Substitutions in a nanobody designed against an acyl carrier protein

The surface covered by the nanobody (VHH) on this acyl carrier protein from Eubacteriales consists of exposed loops and neighbouring helices, where arginines and aspartates lie among isoleucines and leucines. All structures and effects on binding described here are computed, and none is measured.

Target sequence: MALLQLTCNIYGIRMNTVDERLKTIILSTMRIGIDLEDIEEETDLINDLLFDSIQVLRLISRIEEEFAITIENEDSLVELVQNYGLLKGFIEKTVTGDSRC

Starting nanobody sequence: EVQLVESGGGLVQAGGSLRLSCAASGFDLSPFAPYWYRQAPGKEREWVAAINVGGYTRYADSVKGRFTISRDNSKNTVYLQMNSLKPEDTAVYYCNVFEYIDVEGEEEYWGQGTQVTVSS

The predicted pose of the binder on its target:
């Protein structure tokens, strides 16, 4: 199920999952002290993790850089950042569509 | 001129309560999300509580249910109500805000801290 990242392994090198990489970016962007396990599928980055508008912009920039993607539909960003699972799914779908292993 | 001043600390017996205040001067606190941190002797500074501009709050697990952060923008002040205090809550308590310079740049403003000592 969550093994699409494994199909992009090069020469047998295991890469971190989108889940792991995305949580690392989120933790590096926030100012409250929580652990990786506290970010759940339904986590609302704005209301649960207290992201403000500048932190959302930082997060998007860091996601674009980490995953080498461009997020063009800004109208849906508020919905995505208010639900971690939707944000992760969006990234997974976008990376899989551009994948070259 | 930009200052955050914590007050309300002191010596209290275990199970007691204290209310800390963090008063801002030289700037308007209302567009900021203030944070409370604490630092016990010989330990790293740790996050305690936060409140954003919309009034949503978050707490460290160690204080959840016992501490309440609140703000009164008309007084340019943020508060930390501390109930059911334990000796392990003994620390210097600091308030802090971040001011953005740009998307990636920021300044931190810290108060001088207020000592809370909880005796058994």
């Amino acid at each position: 199920m969550a093994l699409l990242q494994l199909t992009c392994n090069i020469y047998g090198i295991r890469m971190n999952t989108v889940d792991e990489r995305l949580k690392t970016i989120i933790l590096s962007t926030m100012r409250i002290g929580i652990d990786l396990e506290d970010i759940e599928e339904e986590t609302d980055l704005i209301n649960d993790l207290l992201f403000d508008s500048i932190q959302v912009l930082r997060l998007i920039s860091r996601i674009e850089e980490e995953f080498a993607i461009t997020i063009e539909n800004e109208d849906s960003l508020v919905e995505l950042v208010q639900n971690y699972g939707l944000l992760k799914g969006f990234i997974e779908k976008t990376v899989t569509g551009d994948s070259r292993c | 001129e930009v200052q955050l001043v914590e007050s309300g600390g002191g010596l209290v017996q275990a199970g007691g309560s204290l209310r800390l205040s963090c008063a801002a001067s030289g700037f308007d606190l209302s567009p900021f999300a203030p944070y409370w941190y604490r630092q016990a002797p010989g330990k790293e500074r740790e996050w305690v509580a936060a409140i954003n501009v919309g009034g949503y709050t978050r707490y460290a697990d160690s204080v959840k249910g016992r501490f309440t952060i609140s703000r009164d923008n008309s007084k340019n002040t943020v508060y930390l109500q501390m109930n059911s205090l334990k000796p392990e809550d003994t620390a210097v308590y600091y308030c802090n805000v971040f001011e953005y310079i740009d998307v990636e740049g920021e300044e931190e403003y810290w108060g001088q801290g207020t000592q809370v000592t909880v005796s058994s």

Numbering is sequential along each chain and follows no antibody scheme. In the starting model, the binder's CDR1 and framework meet the target loop at R31 to G33, CDR2 covers N47 to L50, and CDR3 reaches R31 and the stretch from D52 to R62. Each step is compared with the parent sequence, the best design up to that point, and its substitutions are carried forward only if it ranks higher.

Step 1, F98Y in CDR3, ranks lower than the parent sequence. Binder F98 rests against target R31, a pairing in which an aromatic ring can support the flat, charged end of arginine. Tyrosine adds only a hydroxyl, yet the variant has no reliable bound model, and the contacts do not explain the loss.

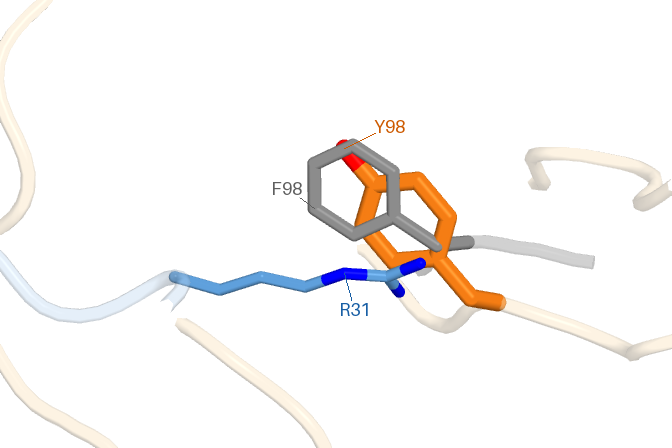
F98Y beside target R31, with the old side chain in gray, the new one in orange and target residues in blue. Throughout, dashed lines are the polar contacts of just the one model drawn; only those that persist from model to model count as bonds in the text.

Step 2 combines Y35N with Y100L and is predicted to diminish binding greatly. Binder Y35 in CDR1 lies against target R31 and I32, while Y100 in CDR3 hydrogen-bonds to target R31 and D52 and also contacts I54 and R58. The variant cannot be placed with confidence. Asparagine offers less packing surface and leucine has no hydroxyl, so either substitution could be responsible.

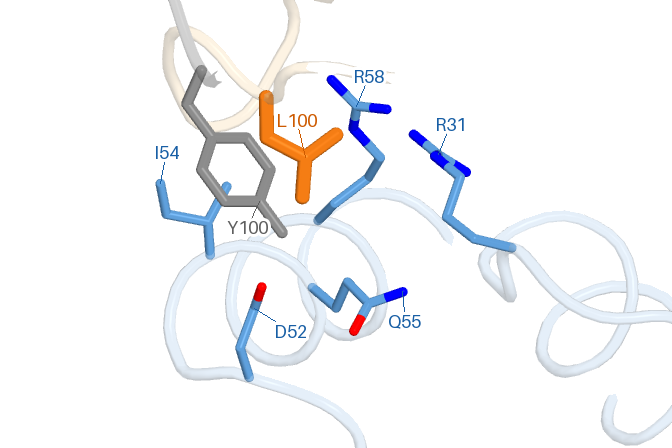
Y100L among target R31, D52, I54, Q55 and R58.

In step 3, Y56F underperforms in silico. Binder Y56 in CDR2 leans on target N47, and without its hydroxyl the bound arrangement becomes uncertain. A ring with a polar edge may suit the neighbouring amide, although the parent model shows no hydrogen bond from Y56 to the target.

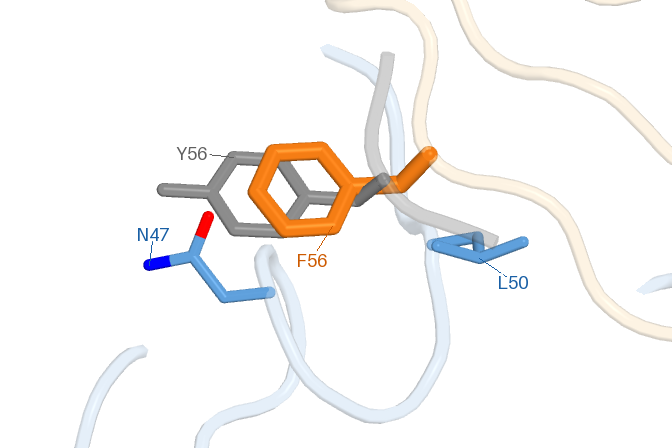
Y56F next to target N47 and L50.

Y56N and F98Q, paired in step 4, rank far lower. Amides replace the rings that lie on target N47 and R31, and no dependable complex results. Amides can form hydrogen bonds but probably cannot replace the broad contact of the rings. The cost of each substitution is not separated.

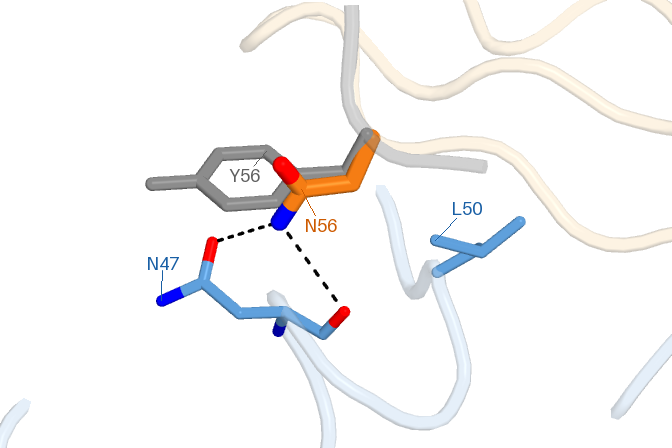
Y56N next to target N47 and L50.

With Y35Q and Y100V in step 5, the modelled interaction gets much weaker. Both tyrosines around target R31 are again removed, and the binder's position is unresolved. Valine cannot reproduce the hydrogen bonds to target R31 and D52. Together with step 2, this suggests that at least one of the tyrosines is hard to replace.

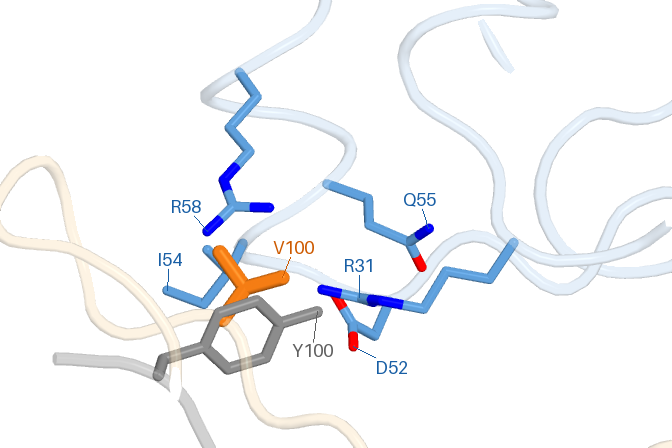
Y100V laid onto the parent pose, with target R31, D52, I54 and R58.

Step 6 introduces Y100K and G105D, which together are expected to hurt binding severely. Lysine puts a positive charge where the tyrosine meets target R31 and R58. Binder G105 only grazes target R58, and aspartate, although complementary in charge, restricts the CDR3 backbone more than glycine does. Repulsion and loop strain are both plausible, but there is no trustworthy complex in which to check them.

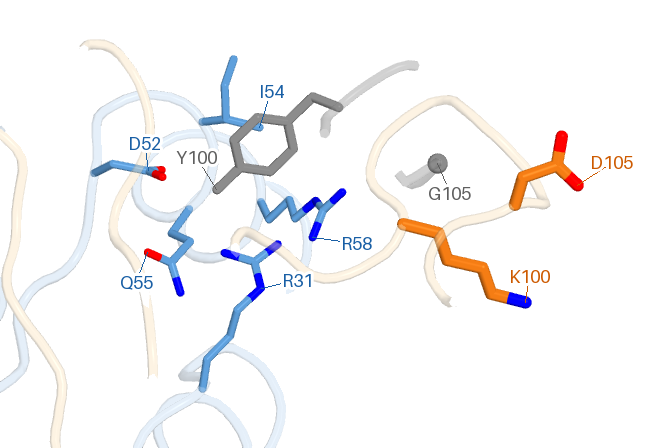
Y100K and G105D overlaid on the parent pose, near target R31, D52, I54 and R58.

In step 7, Y35L with V103Y underperforms by a wide margin in silico. Binder V103 in CDR3 sits against target L57 and R58, and its backbone hydrogen-bonds to that arginine. The variant has no well-defined placement. Tyrosine may be too bulky against this helix, or leucine may cover target R31 and I32 less well than the Y35 ring does.

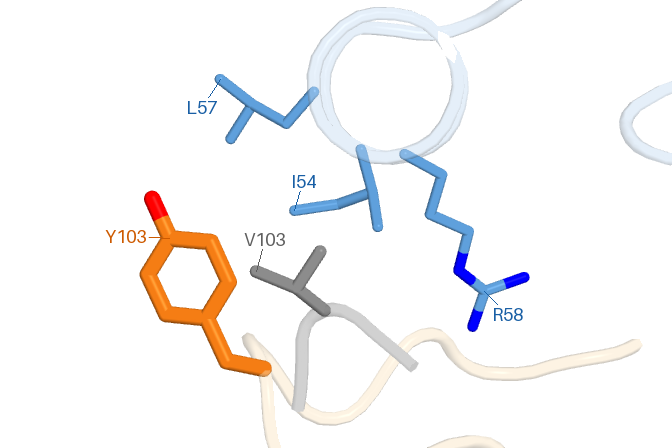
V103Y superimposed on the parent pose, beside target I54, L57 and R58.

Step 8, F98Y with E104G, ranks far lower. Besides altering the ring on target R31, it removes the salt bridge from binder E104 to target R62, and the resulting complex is uncertain. The drop exceeds that of F98Y alone, which suggests an added cost from the lost charge or from a more flexible CDR3.

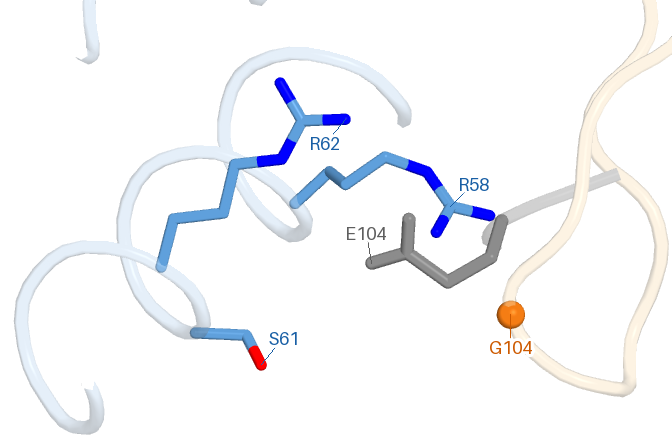
E104G near target R58, S61 and R62.

Step 9, A33I in CDR1, is predicted to boost binding. Alanine makes no consistent contact, whereas isoleucine reaches target D52. Elsewhere, binder N52 gains a hydrogen bond to target N47, and binder Y100 loses its packing against target R31. The larger branched side chain probably fills unused space at the interface. A33I joins the parent sequence.

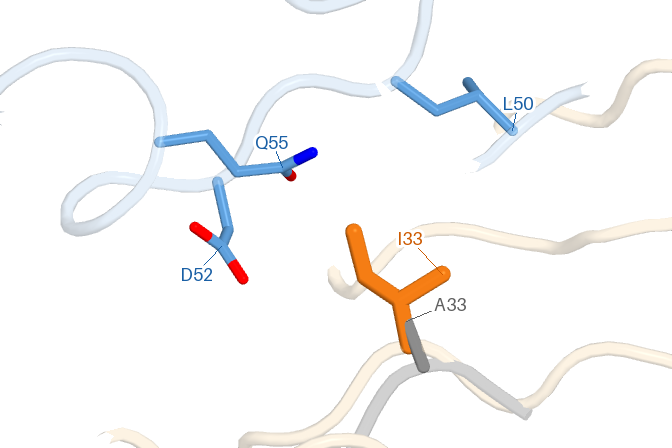
A33I beside target L50, D52 and Q55.

A50L and F98E in step 10 are predicted to diminish binding sharply. Binder A50 in CDR2 lies just within reach of target I32 and L50, and binder F98 supports target R31. Glutamate could in principle pair with that arginine, but no credible complex emerges. Both the lost ring and the added bulk at position 50 are possible causes.

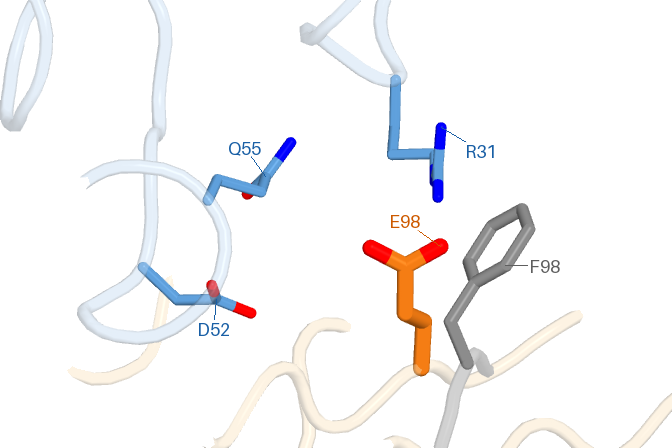
F98E laid onto the parent pose, with target R31, D52 and Q55.

Step 11 makes A50L alone, and it ranks far lower. Leucine is thus enough to leave the binder without a reliable placement. The light contact of alanine with target I32 and L50 probably reflects a confined space with no room for a larger side chain, even a hydrophobic one.

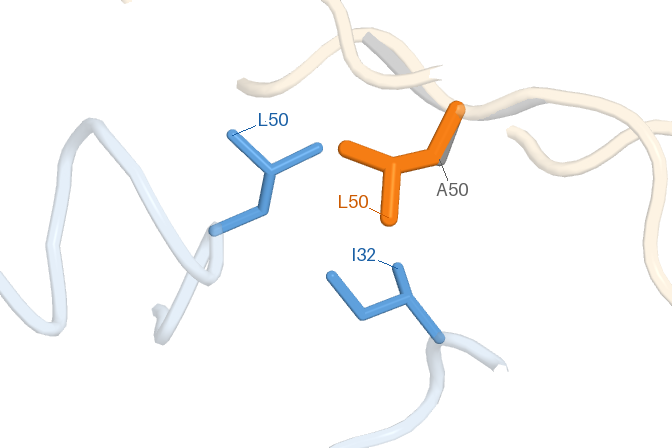
Binder A50L overlaid on the parent pose, facing target I32 and L50.

With N52F in step 12, the modelled interaction gets much weaker. Binder N52 in CDR2 hydrogen-bonds to target N47 and the backbone of I46 while resting on L50. The phenylalanine side chain can make neither bond, and the variant's binding mode is unclear. The site appears to need a compact polar group.

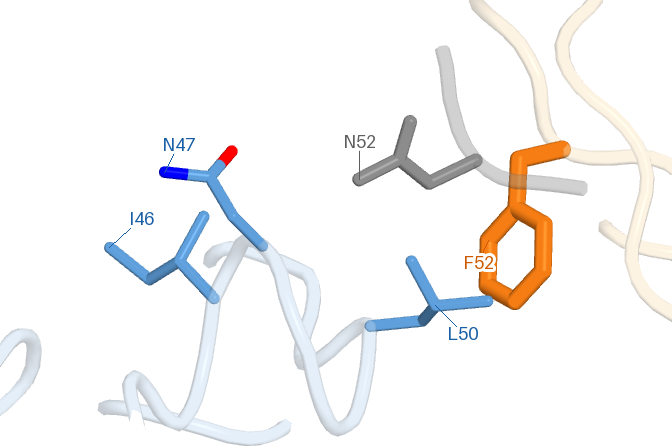
N52F among target I46, N47 and L50.

Step 13 pairs E104Y with G105V and outperforms the parent sequence in silico. In this parent, binder E104 only brushes target R58 and R62, so the earlier salt bridge is no longer at stake. The tyrosine lightly contacts target R58 and S61. Valine stays near target R58 without the backbone hydrogen bond that glycine makes, and binder Y100 regains its packing on target R31. These marginal contacts do not readily explain the gain, which may come from a better-seated CDR3. Both substitutions are kept.

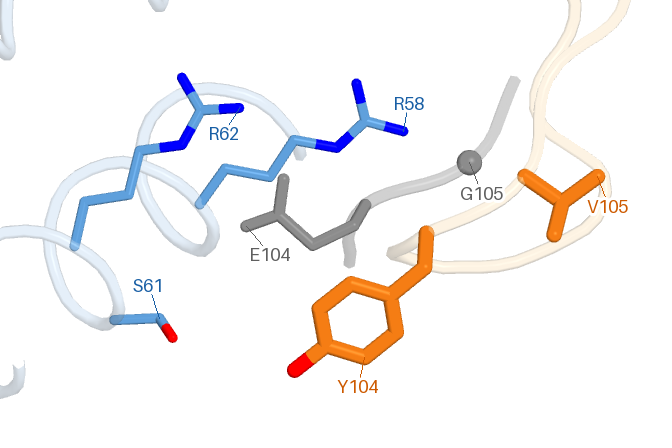
E104Y and G105V near target R58, S61 and R62.

In step 14, binder R58N with F98Y is expected to help binding. The new asparagine in CDR2 preserves the contact with target I32 and the hydrogen bond to the backbone of target D48, but gives up target L50. Y98 lies on target R31 as phenylalanine does, and binder V103 loses its packing on target L57. Since F98Y ranks lower in step 1, either R58N supplies the gain or the changed background suits tyrosine better. Both substitutions enter the parent sequence.

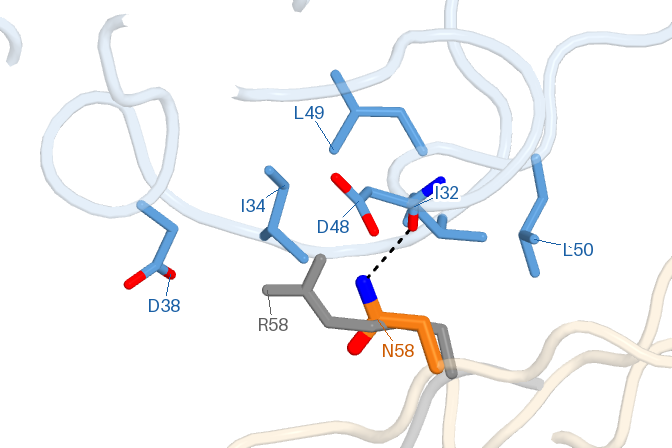
Binder R58N with target I32, D48, L50 and nearby residues.

Step 15, Y56T with Y104Q, ranks far lower. Threonine still contacts target N47 and adds L50, while glutamine keeps only a glancing contact with target R58. However, binder N52 loses its hydrogen bonds to target I46 and N47. The Y56 ring may help hold that part of CDR2 in place, although a contribution from Y104Q cannot be excluded.

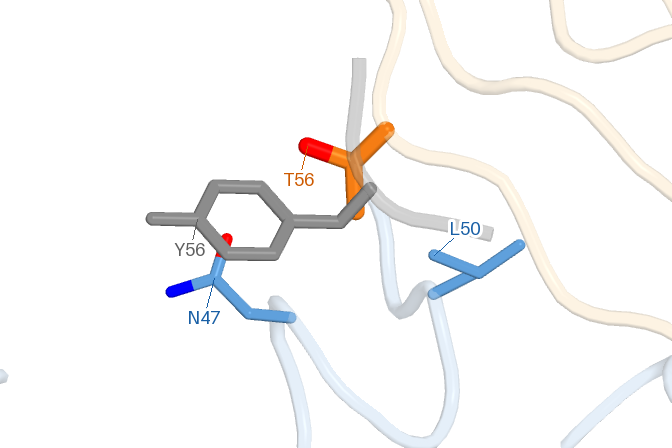
Y56T next to target N47 and L50.

I33V and Y56K in step 16 are predicted to diminish binding. The shorter valine only skims target L50 and D52, while lysine maintains contact with target N47. Binder V103 recovers its packing on target L57, but binder N52 loses its hydrogen bond to target N47. Looser filling at position 33 and a disturbed CDR2 could each contribute.

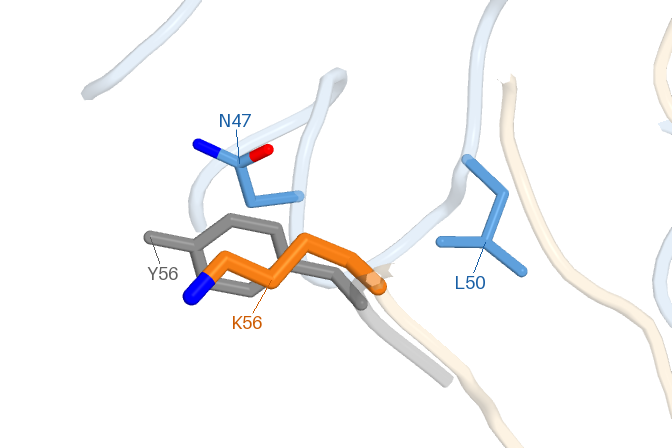
Y56K next to target N47 and L50.

Step 17 combines A50Y and I51Q in CDR2 and underperforms heavily in silico. Both original residues lie at the edge of contact with target L50, and A50 is also close to target I32. The variant cannot be positioned reliably. Crowding at position 50 would agree with step 11, and a polar residue at 51 may also unsettle the nanobody's own packing.

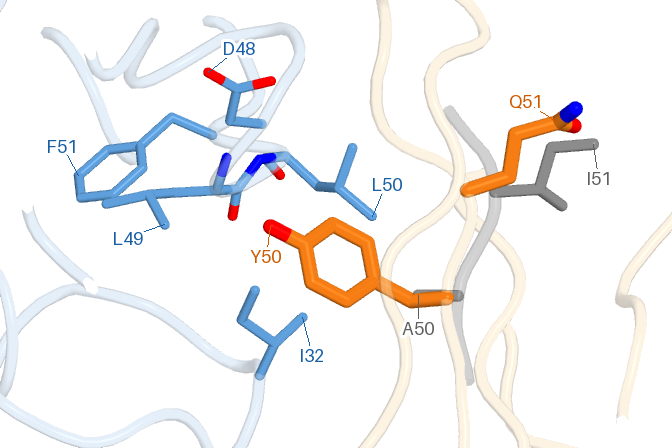
A50Y and I51Q superimposed on the parent pose, with target I32 and D48 to F51.

In step 18, Y98K is expected to hurt binding greatly. The ring against target R31 becomes a flexible, positively charged chain, and no convincing complex remains. Lost aromatic packing and repulsion from the arginine are the likely causes.

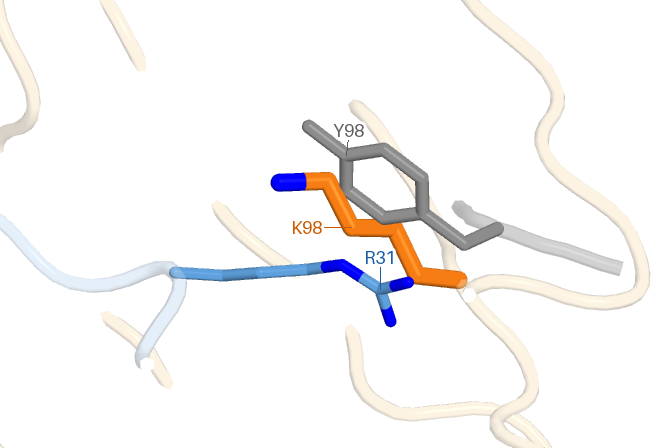
Y98K beside target R31.

The best design is the one from step 14, carrying A33I, R58N, F98Y, E104Y and G105V. It ranks far higher than the starting nanobody, and its interface is predicted with confidence.

Final nanobody sequence: EVQLVESGGGLVQAGGSLRLSCAASGFDLSPFIPYWYRQAPGKEREWVAAINVGGYTNYADSVKGRFTISRDNSKNTVYLQMNSLKPEDTAVYYCNVYEYIDVYVEEEYWGQGTQVTVSS

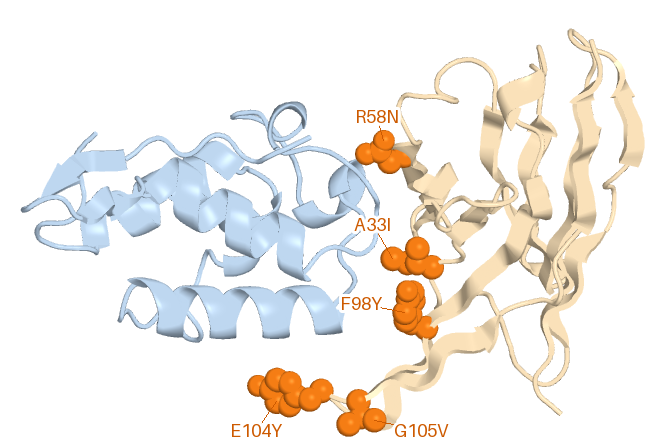
The final complex, with the target in pale blue, the binder in pale orange and side chains that differ from the start as orange spheres.

The predictions favor a binder that surrounds target R31 with aromatic side chains: Y35, phenylalanine or tyrosine at 98 depending on the background, and Y100, which hydrogen-bonds to target R31 and D52. Framework Y37 and W47 hold the target loop from R31 to I34, binder E106 forms salt bridges with target R31 and R58, and the V103 backbone bonds to target R58, although none of these binder residues is varied alone. Along target I46 to D52, the favored binder residues are a space-filling isoleucine at 33, a hydrogen-bonding asparagine at 52 and tyrosine at 56, with asparagine at 58 sufficient to bond to the target backbone. At the rim, binder Y104 and V105 are favored as a pair. The models argue against bulk at binder positions 50 and 52, lysine beside target R31, and exchanging the rings at 35, 56, 98 and 100 for non-aromatic side chains.